The target is RNA polymerase sigma-70 factor (Sigma-E family) from Kribbella solani, possibly a single domain of it.

Target sequence: MPHLLRAAYLLCGDHHLAEDIVGTAVVRLYRSWRRVVRAEHPAAYARQVVVRTWIDGQRRSWRQEQPTADLPELSVDDRAAEVALQRADLRRLLDRLPVRQRAVLVLRFYEDLSVDDTAQLLQISSAAVKKLTQRALSNVRSHLPAGGTASVDIEEAR

Starting minibinder sequence: SSAAERFIEDLYEEVEGFNSNESFYSFASRFLAAIEANADDDDDDDDDEIPPEMISFLRTALELRERNHPESREKFAPFFDILFSR

Structure prediction before any mutation:
């Protein structure tokens, strides 16, 4: 099951827009049907087309989002934020993220892509994926108050 | 038999999940335009023809939409005329 509507909704946050993204992506898949039928994993390729379709609609924000200074490697706090994302109401957290950070979180943690696969799909370096992941997790942490969030608290989750 | 056939069935489920008839109409319109544009490109001779799966997909998607959303029948009637009267 390719879960195209789910992926589009996670990226854009609006049901009507998600349907338009998926509709456009399905047309694009059929225009390049040779690639689809030869793909080892057609569902993964299709999600790639959905992400690219969404990125195309976000062109200005995508180009203008800049990485900051180099970030350290993943910390323990970042891993706690990763767990919270898997248990939280992701919609509200994603709406606060810039587009590149949002794309990386969705691909890494809900589509379960590796750093390298995410980098290939987003057409950026693996180092850039790591920096965006760290920034996105830090952003998520800043929106996890001490209990009582709409998202589930990592240490106290049910 | 193949990953492609299973993937096509999954695509039907995705487009069936559209809540809005307007979104489905927009999808169907773009899909038909792609079919027509792809036919023109193939006149310049390359290895790609319109895949039969593309036409079959749109026909089946329209039939499923009409069955599951009968209020949409009049809205989509022109697509049936184009796709089945060629």
């Amino acid at each position: 099951m390719p879960h195209l509507l789910r992926a589009a909704y996670l990226l854009c946050g609006d049901h009507h827009l998600a349907e338009d993204i998926v509709g456009t992506a399905v047309v694009r898949l059929y225009r390049s049907w040779r690639r689809v039928v030869r793909a080892e994993h057609p569902a993964a390729y299709a999600r790639q087309v959905v992400v690219r379709t969404w990125i195309d609609g976000q062109r200005r924000s995508w180009r203008q989002e800049q990485p900051t200074a180099d970030l350290p490697e993943l910390s323990v706090d970042d891993r706690a934020a990763e767990v919270a994302l898997q248990r939280a109401d992701l919609r509200r957290l994603l709406d606060r993220l810039p587009v590149r950070q949002r794309a990386v979180l969705v691909l890494r943690f809900y589509e379960d892509l590796s750093v390298d696969d995410t980098a290939q799909l987003l057409q950026i370096s693996s180092a850039a994926v790591k920096k965006l992941t760290q920034r996105a997790l830090s952003n998520v942490r800043s929106h996890l108050p001490a209990g009582g969030t709409a998202s589930v608290d990592i240490e106290e989750a049910r | 038999s193949s990953a492609a056939e299973r993937f096509i069935e999954d695509l039907y489920e995705e487009v069936e999940g559209f809540n809005s008839n307007e979104s489905f109409y927009s999808f169907a319109s773009r899909f038909l335009a792609a079919i027509e544009a792809n036919a023109d490109d193939d006149d310049d001779d390359d290895d790609d023809e319109i895949p039969p799966e593309m036409i079959s997909f749109l026909r089946t998607a329209l039939e499923l939409r009409e069955r599951n959303h009968p209020e949409s029948r009049e809205k989509f009637a022109p697509f049936f005329d184009i796709l089945f009267s060629r």

Every structure and effect described here comes from computational prediction, and none has been confirmed by experiment.

The first candidate is D10W. The binder's Asp10, in helix 1, hydrogen-bonds to the backbone of target Met1 and rests against Met1 and Pro2. The variant is predicted to bind far less tightly than the starting design, which remains the working design. The model cannot place it reliably on the target. A bulky indole probably suits this spot poorly and cannot accept a hydrogen bond as the carboxylate does.

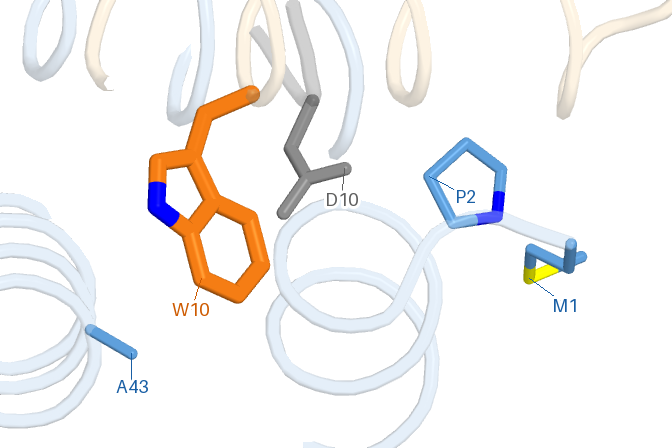
D10W beside target Met1, Pro2 and Ala43, with the old side chain gray, the new one orange and target residues blue, as in all close-ups. Each close-up shows one of several predicted models, with close polar atoms joined by dashes; the text counts only contacts that most of the models share.

E53K reverses the charge of a binder loop residue that leans on target Trp33. Per the model, it probably lowers affinity, and it is not kept. Lys53 finds no lasting partner, and the binder's Phe57 loses target Val26 and Tyr30, although its Leu11 gains target Leu29. A positive charge may be unwelcome here, since this part of the target is rich in arginine.

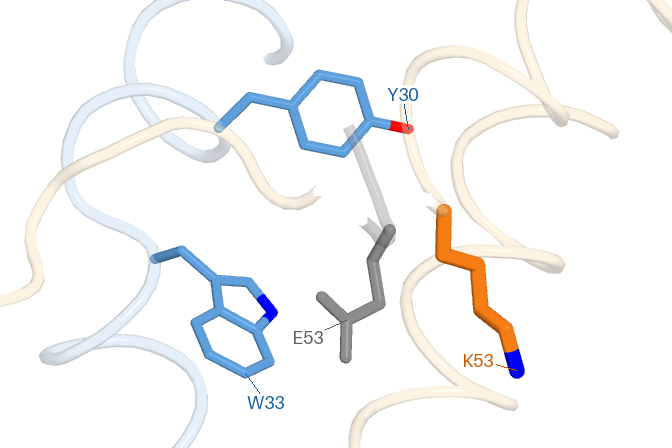
E53K with target Tyr30 and Trp33.

F18H alters a binder loop residue whose ring lies against target Leu5, Glu19, Val22 and Gly23. The variant is predicted to be a much weaker binder than the working design and is dropped. Its position on the target becomes uncertain. Histidine keeps a flat ring but is smaller and more polar, so this largely nonpolar patch seems to need hydrophobic cover.

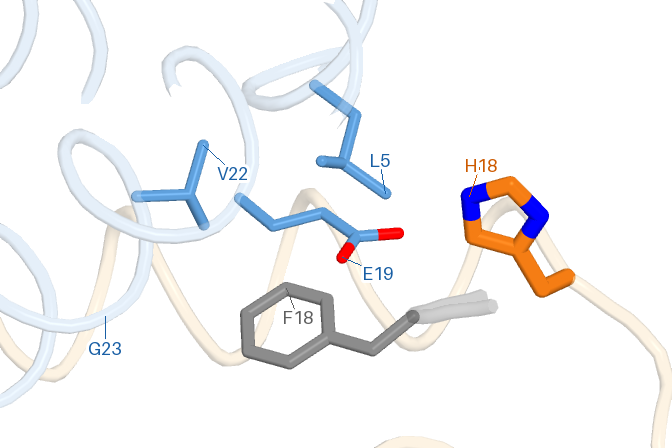
F18H, laid onto the earlier design's pose, with target Leu5, Glu19, Val22 and Gly23.

Next comes F27Q+A34V+M54Y. In binder helix 2, Phe27 covers target Gly23 and Val26, and Ala34 meets target Arg31; in helix 3, Met54 touches target Tyr30. For predicted binding the combination is strongly detrimental, and it is set aside. No dependable complex emerges. A polar glutamine on a nonpolar surface is a plausible cause, but the three effects cannot be separated.

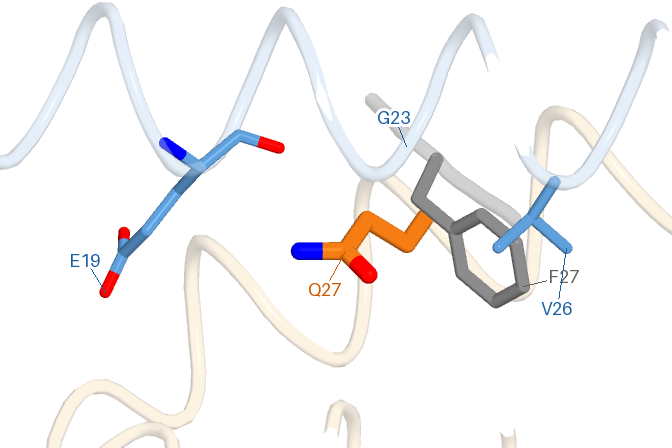
F27Q with target Glu19, Gly23 and Val26.

E53P returns to the binder's Glu53 and its contact with target Trp33. Predicted binding moves upward, and this candidate becomes the working design. Pro53 itself only grazes target Tyr30. Elsewhere, binder Ile8 gains target Tyr30, Leu11 gains target Val26, and the Ser20 backbone hydrogen-bonds to target Glu19, while Phe7 loses target Ala43. Proline may stiffen the turn into helix 3 and help seat the binder. Lysine also gives up the Trp33 contact, but offers no such rigidity.

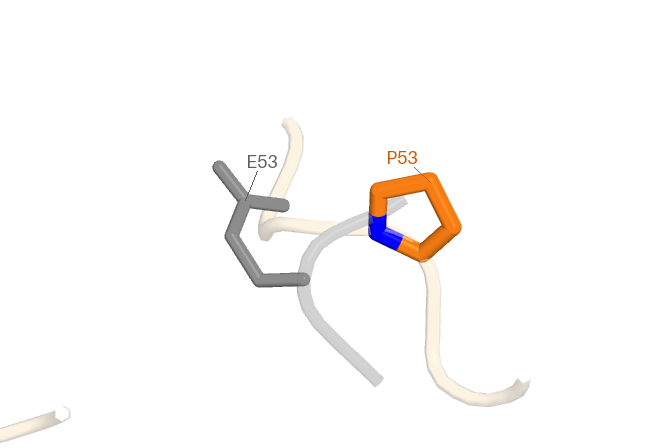
E53P, with the old binder laid onto the new pose and no target residue close enough to be drawn.

I8L+L11F+F18T changes three hydrophobic binder residues. In helix 1, Ile8 touches target Tyr30 and Trp33, and Leu11 touches target Val26; Phe18 now covers target Glu19, Val22 and Gly23. With these replacements the complex is predicted to form far less readily, so none is kept. The model settles on no clear arrangement. Losing Phe18 could be enough, judging by F18H, though the other two may contribute.

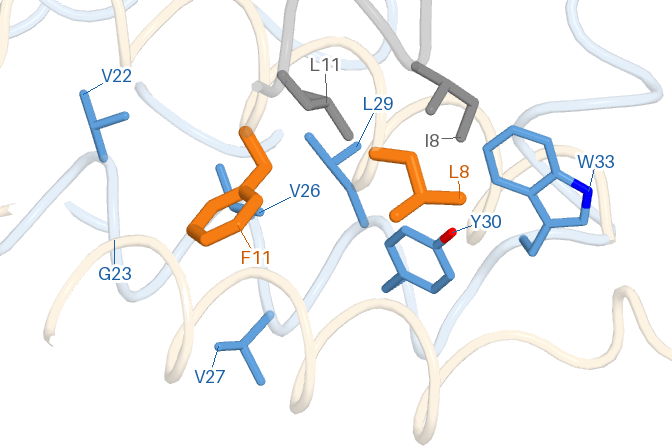
L11F and I8L, laid onto the earlier design's pose, with target Val22, Gly23, Val26, Val27, Leu29, Tyr30 and Trp33.

F7A+I8L+L11F combines the same two helix 1 replacements with one at binder Phe7, which nestles among target Leu29, Trp33, Val36, Pro42 and Ala46. This variant is predicted to bind far less tightly than the working design and is discarded. It cannot be placed with any certainty. Alanine would leave a hydrophobic pocket mostly empty, although the replacements at 8 and 11 could also be responsible.

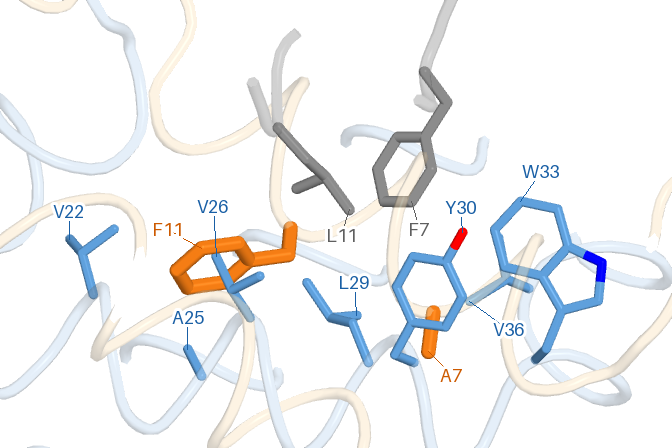
F7A and L11F, laid onto the earlier design's pose, with target Val22, Ala25, Val26, Leu29, Tyr30, Trp33 and Val36.

The next candidate is E14H+S20T+E49Y. Binder Glu14, in helix 1, lies against target Pro2 and Leu4 and hydrogen-bonds to the backbone of His3, Leu4 and Leu5. In the binder's loops, Ser20 bonds through its backbone to target Glu19, and Glu49 brushes target Trp33, Arg34, Val37 and Arg38. Per the model, the set probably lowers affinity sharply, and the working design stands. No trustworthy binding mode appears. Glu14 seems to cap the start of a target helix by accepting bonds from its free backbone NH groups. Histidine would do this poorly, though its effect is not isolated.

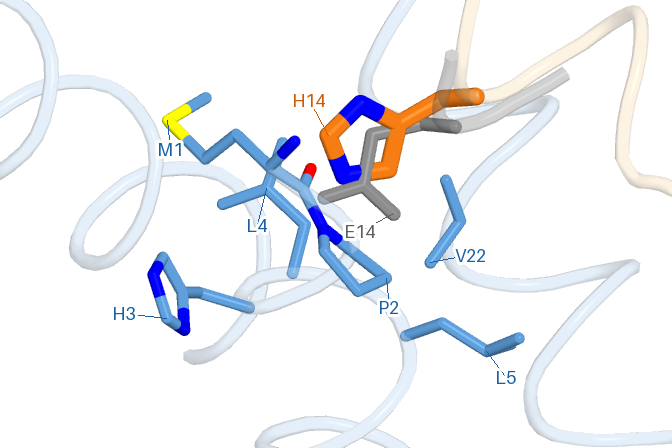
E14H with target Met1, Pro2, His3, Leu4, Leu5 and Val22.

R30L replaces a binder helix 2 arginine that hydrogen-bonds to target Thr24. The variant is predicted to be about as effective a binder as the working design, and Arg30 stays. Leu30 rests on target Val27, and binder Leu11 gains target Tyr30. Meanwhile binder Phe7 loses target Leu29, and the Pro52 backbone loses a hydrogen bond to target Tyr30. The gains and losses appear to cancel.

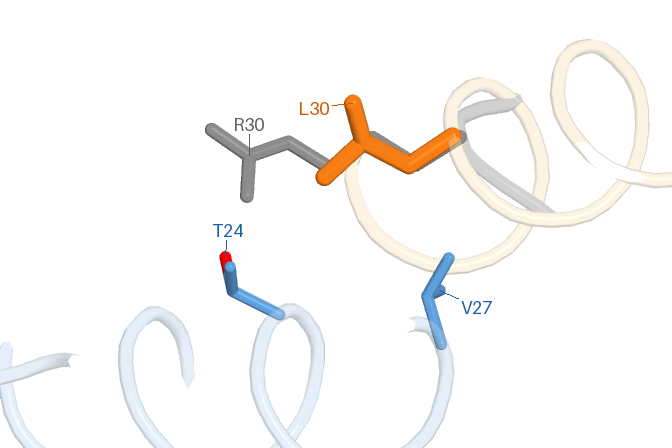
R30L with target Thr24 and Val27.

E14V+F27W+E49W alters the binder's Glu14, bonded to the target backbone, along with Phe27, now over target Gly23, Val26 and Val27, and the loosely engaged Glu49. For predicted binding it is highly detrimental, and it goes no further. The model finds no convincing fit. Valine's side chain cannot hydrogen-bond, and tryptophan may be too large at 27; either could explain the result, as could losing the acid at 49.

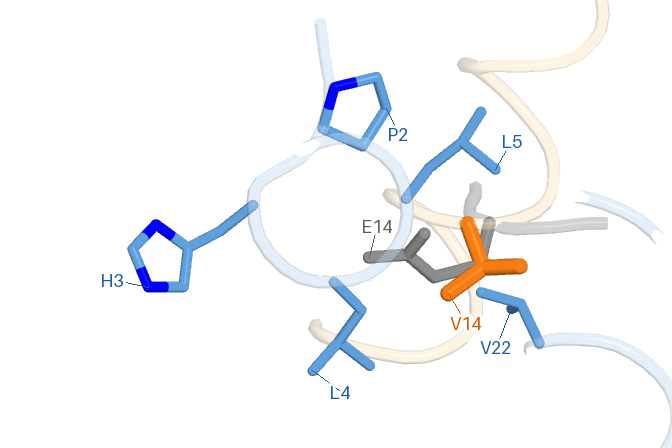
E14V with target Pro2, His3, Leu4, Leu5 and Val22.

L11F+S20I+E49K changes binder Leu11, against target Val26, Ser20, bonded to target Glu19, and Glu49, near target Arg34 and Arg38. Predicted binding moves steeply downward, and the candidate is dropped. Its placement is unresolved. Phenylalanine may crowd the interface, and lysine may be repelled by the arginines. Every candidate containing L11F fares badly, but none tests it alone.

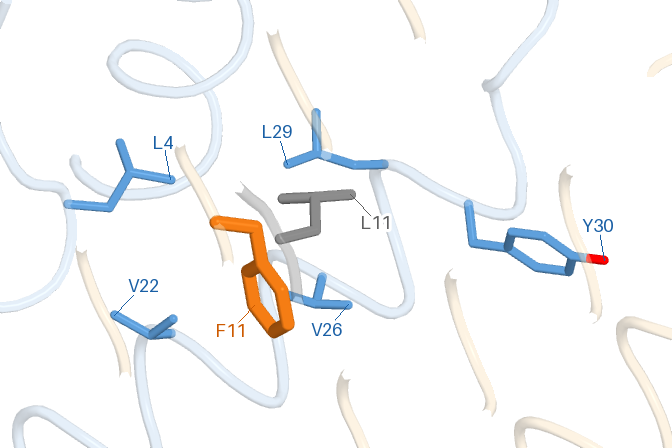
L11F with target Leu4, Val22, Val26, Leu29 and Tyr30.

N19R lengthens a binder loop residue whose backbone hydrogen-bonds to target Glu19. The complex is predicted to form about as readily as before, so the working design is unchanged. Arg19 keeps the backbone bond and also lies against target His15 and hydrogen-bonds to it. These additions may count for little because they are likely exposed to water.

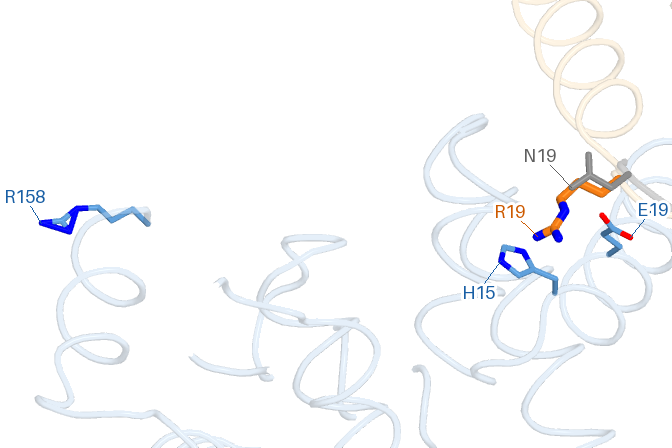
N19R with target His15, Glu19 and Arg158.

F57L removes a ring from binder helix 3 that sits against target Val26 and Tyr30. The variant is predicted to bind far less tightly and is not carried forward. Leu57 makes no consistent contact with the target. Binder Ile8 and Pro52 lose target Tyr30, and Leu11 loses target Val26, while Ala34 and Ile35 pick up Tyr30 and Phe7 regains target Ala43. Leucine is probably too short to fill the space, letting the packing around Tyr30 shift.

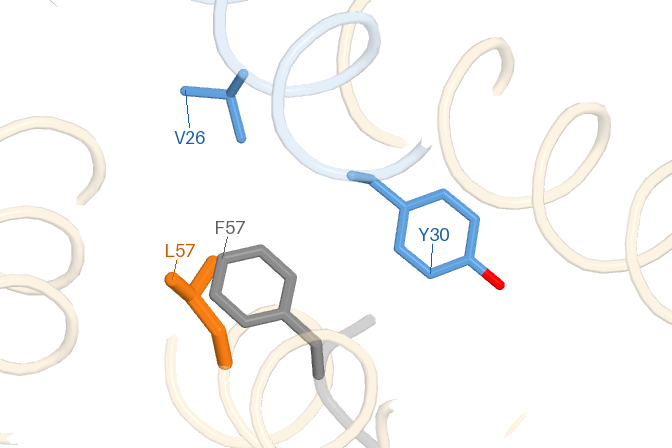
F57L with target Val26 and Tyr30.

F18Q+N19D+F31L involves binder Phe18, over target Glu19, Val22 and Gly23, its neighbor Asn19, bonded to target Glu19, and Phe31 in helix 2, against target Val27 and Tyr30. Per the model, it probably lowers affinity greatly, and it is set aside. No stable placement is found. Another polar residue at 18 fits the earlier pattern, but an aspartate near target Glu19 or the smaller side chain at 31 could also hurt.

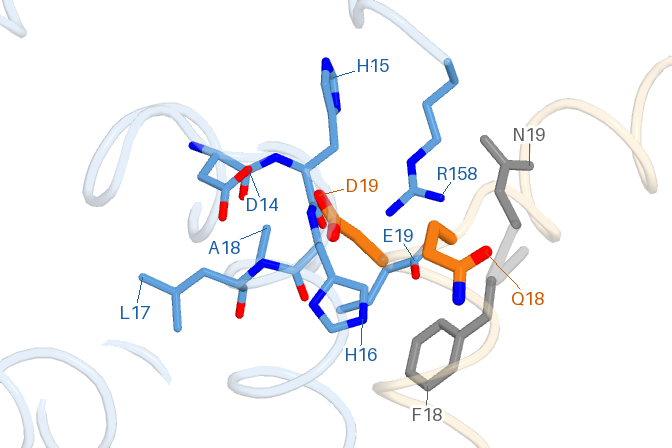
F18Q and N19D, laid onto the earlier design's pose, with target Asp14, His15, His16, Leu17, Ala18, Glu19 and Arg158.

N19R+A34L+M54K changes binder Asn19, bonded to target Glu19, Ala34, against target Arg31, and Met54, against target Tyr30. The variant is predicted to be a stronger binder and becomes the working design. Arg19 keeps its backbone bond and touches target His15, Leu34 spans target Val27, Tyr30 and Arg31, and Lys54 stays against Tyr30. Binder Phe7 regains target Ala43 and Leu11 trades target Val26 for Trp33, while Ile8 and Pro52 lose Tyr30. Leucine's wider hydrophobic reach may help, as may lysine's long chain beside an aromatic ring. N19R alone is neutral, which points toward the other two or the combination, without singling one out.

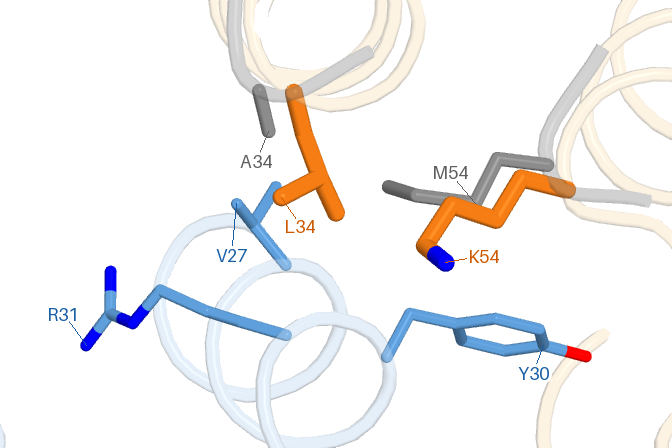
A34L and M54K with target Val27, Tyr30 and Arg31.

The best design overall carries N19R+A34L+E53P+M54K. It is predicted to bind far better than the starting design, with a confidently modelled interface.

Final sequence: SSAAERFIEDLYEEVEGFRSNESFYSFASRFLALIEANADDDDDDDDDEIPPPKISFLRTALELRERNHPESREKFAPFFDILFSR

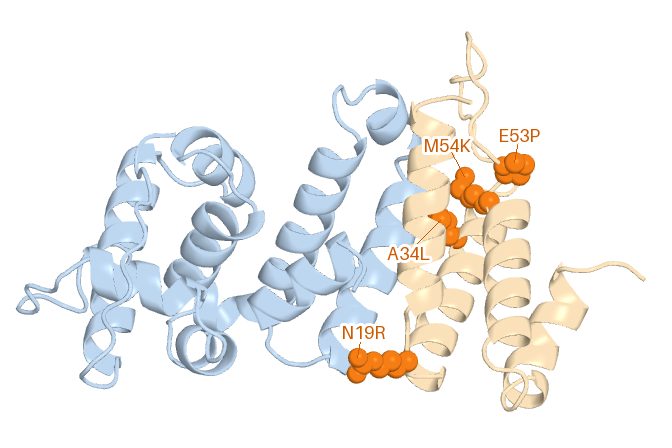
The whole final complex, with the target pale blue, the binder pale orange and the side chains that differ from the start as orange spheres.

The predictions favor a binder that covers the target's helical face from Val22 to Trp33 with hydrophobic side chains. The clearest cases are binder Phe18, over target Leu5, Val22 and Gly23, and Phe57, against target Val26 and Tyr30; single replacements at either cost heavily. Binder Phe7 in the pocket by target Trp33 and Val36, Ile8 and Leu11 beside it, and Phe27 and Phe31 along target Val27 also look worth keeping, though they are only changed in groups.

At the target's N-terminus, the predictions favor Asp10 and a Glu14 that accepts backbone hydrogen bonds. At target Glu19, they retain bonds from the binder's backbone at 19 and 20 and from its Ser23. Near target Tyr30 they favor proline at binder position 53, and Leu34 with Lys54 in the company of Arg19. Position 30 accepts arginine or leucine, and 19 accepts asparagine or arginine.

The changes to avoid are tryptophan at 10, a polar residue at 18, lysine at 53 and leucine at 57. On less direct evidence, the predictions also disfavor losing the acids at 14 and 49 or enlarging Leu11 to phenylalanine.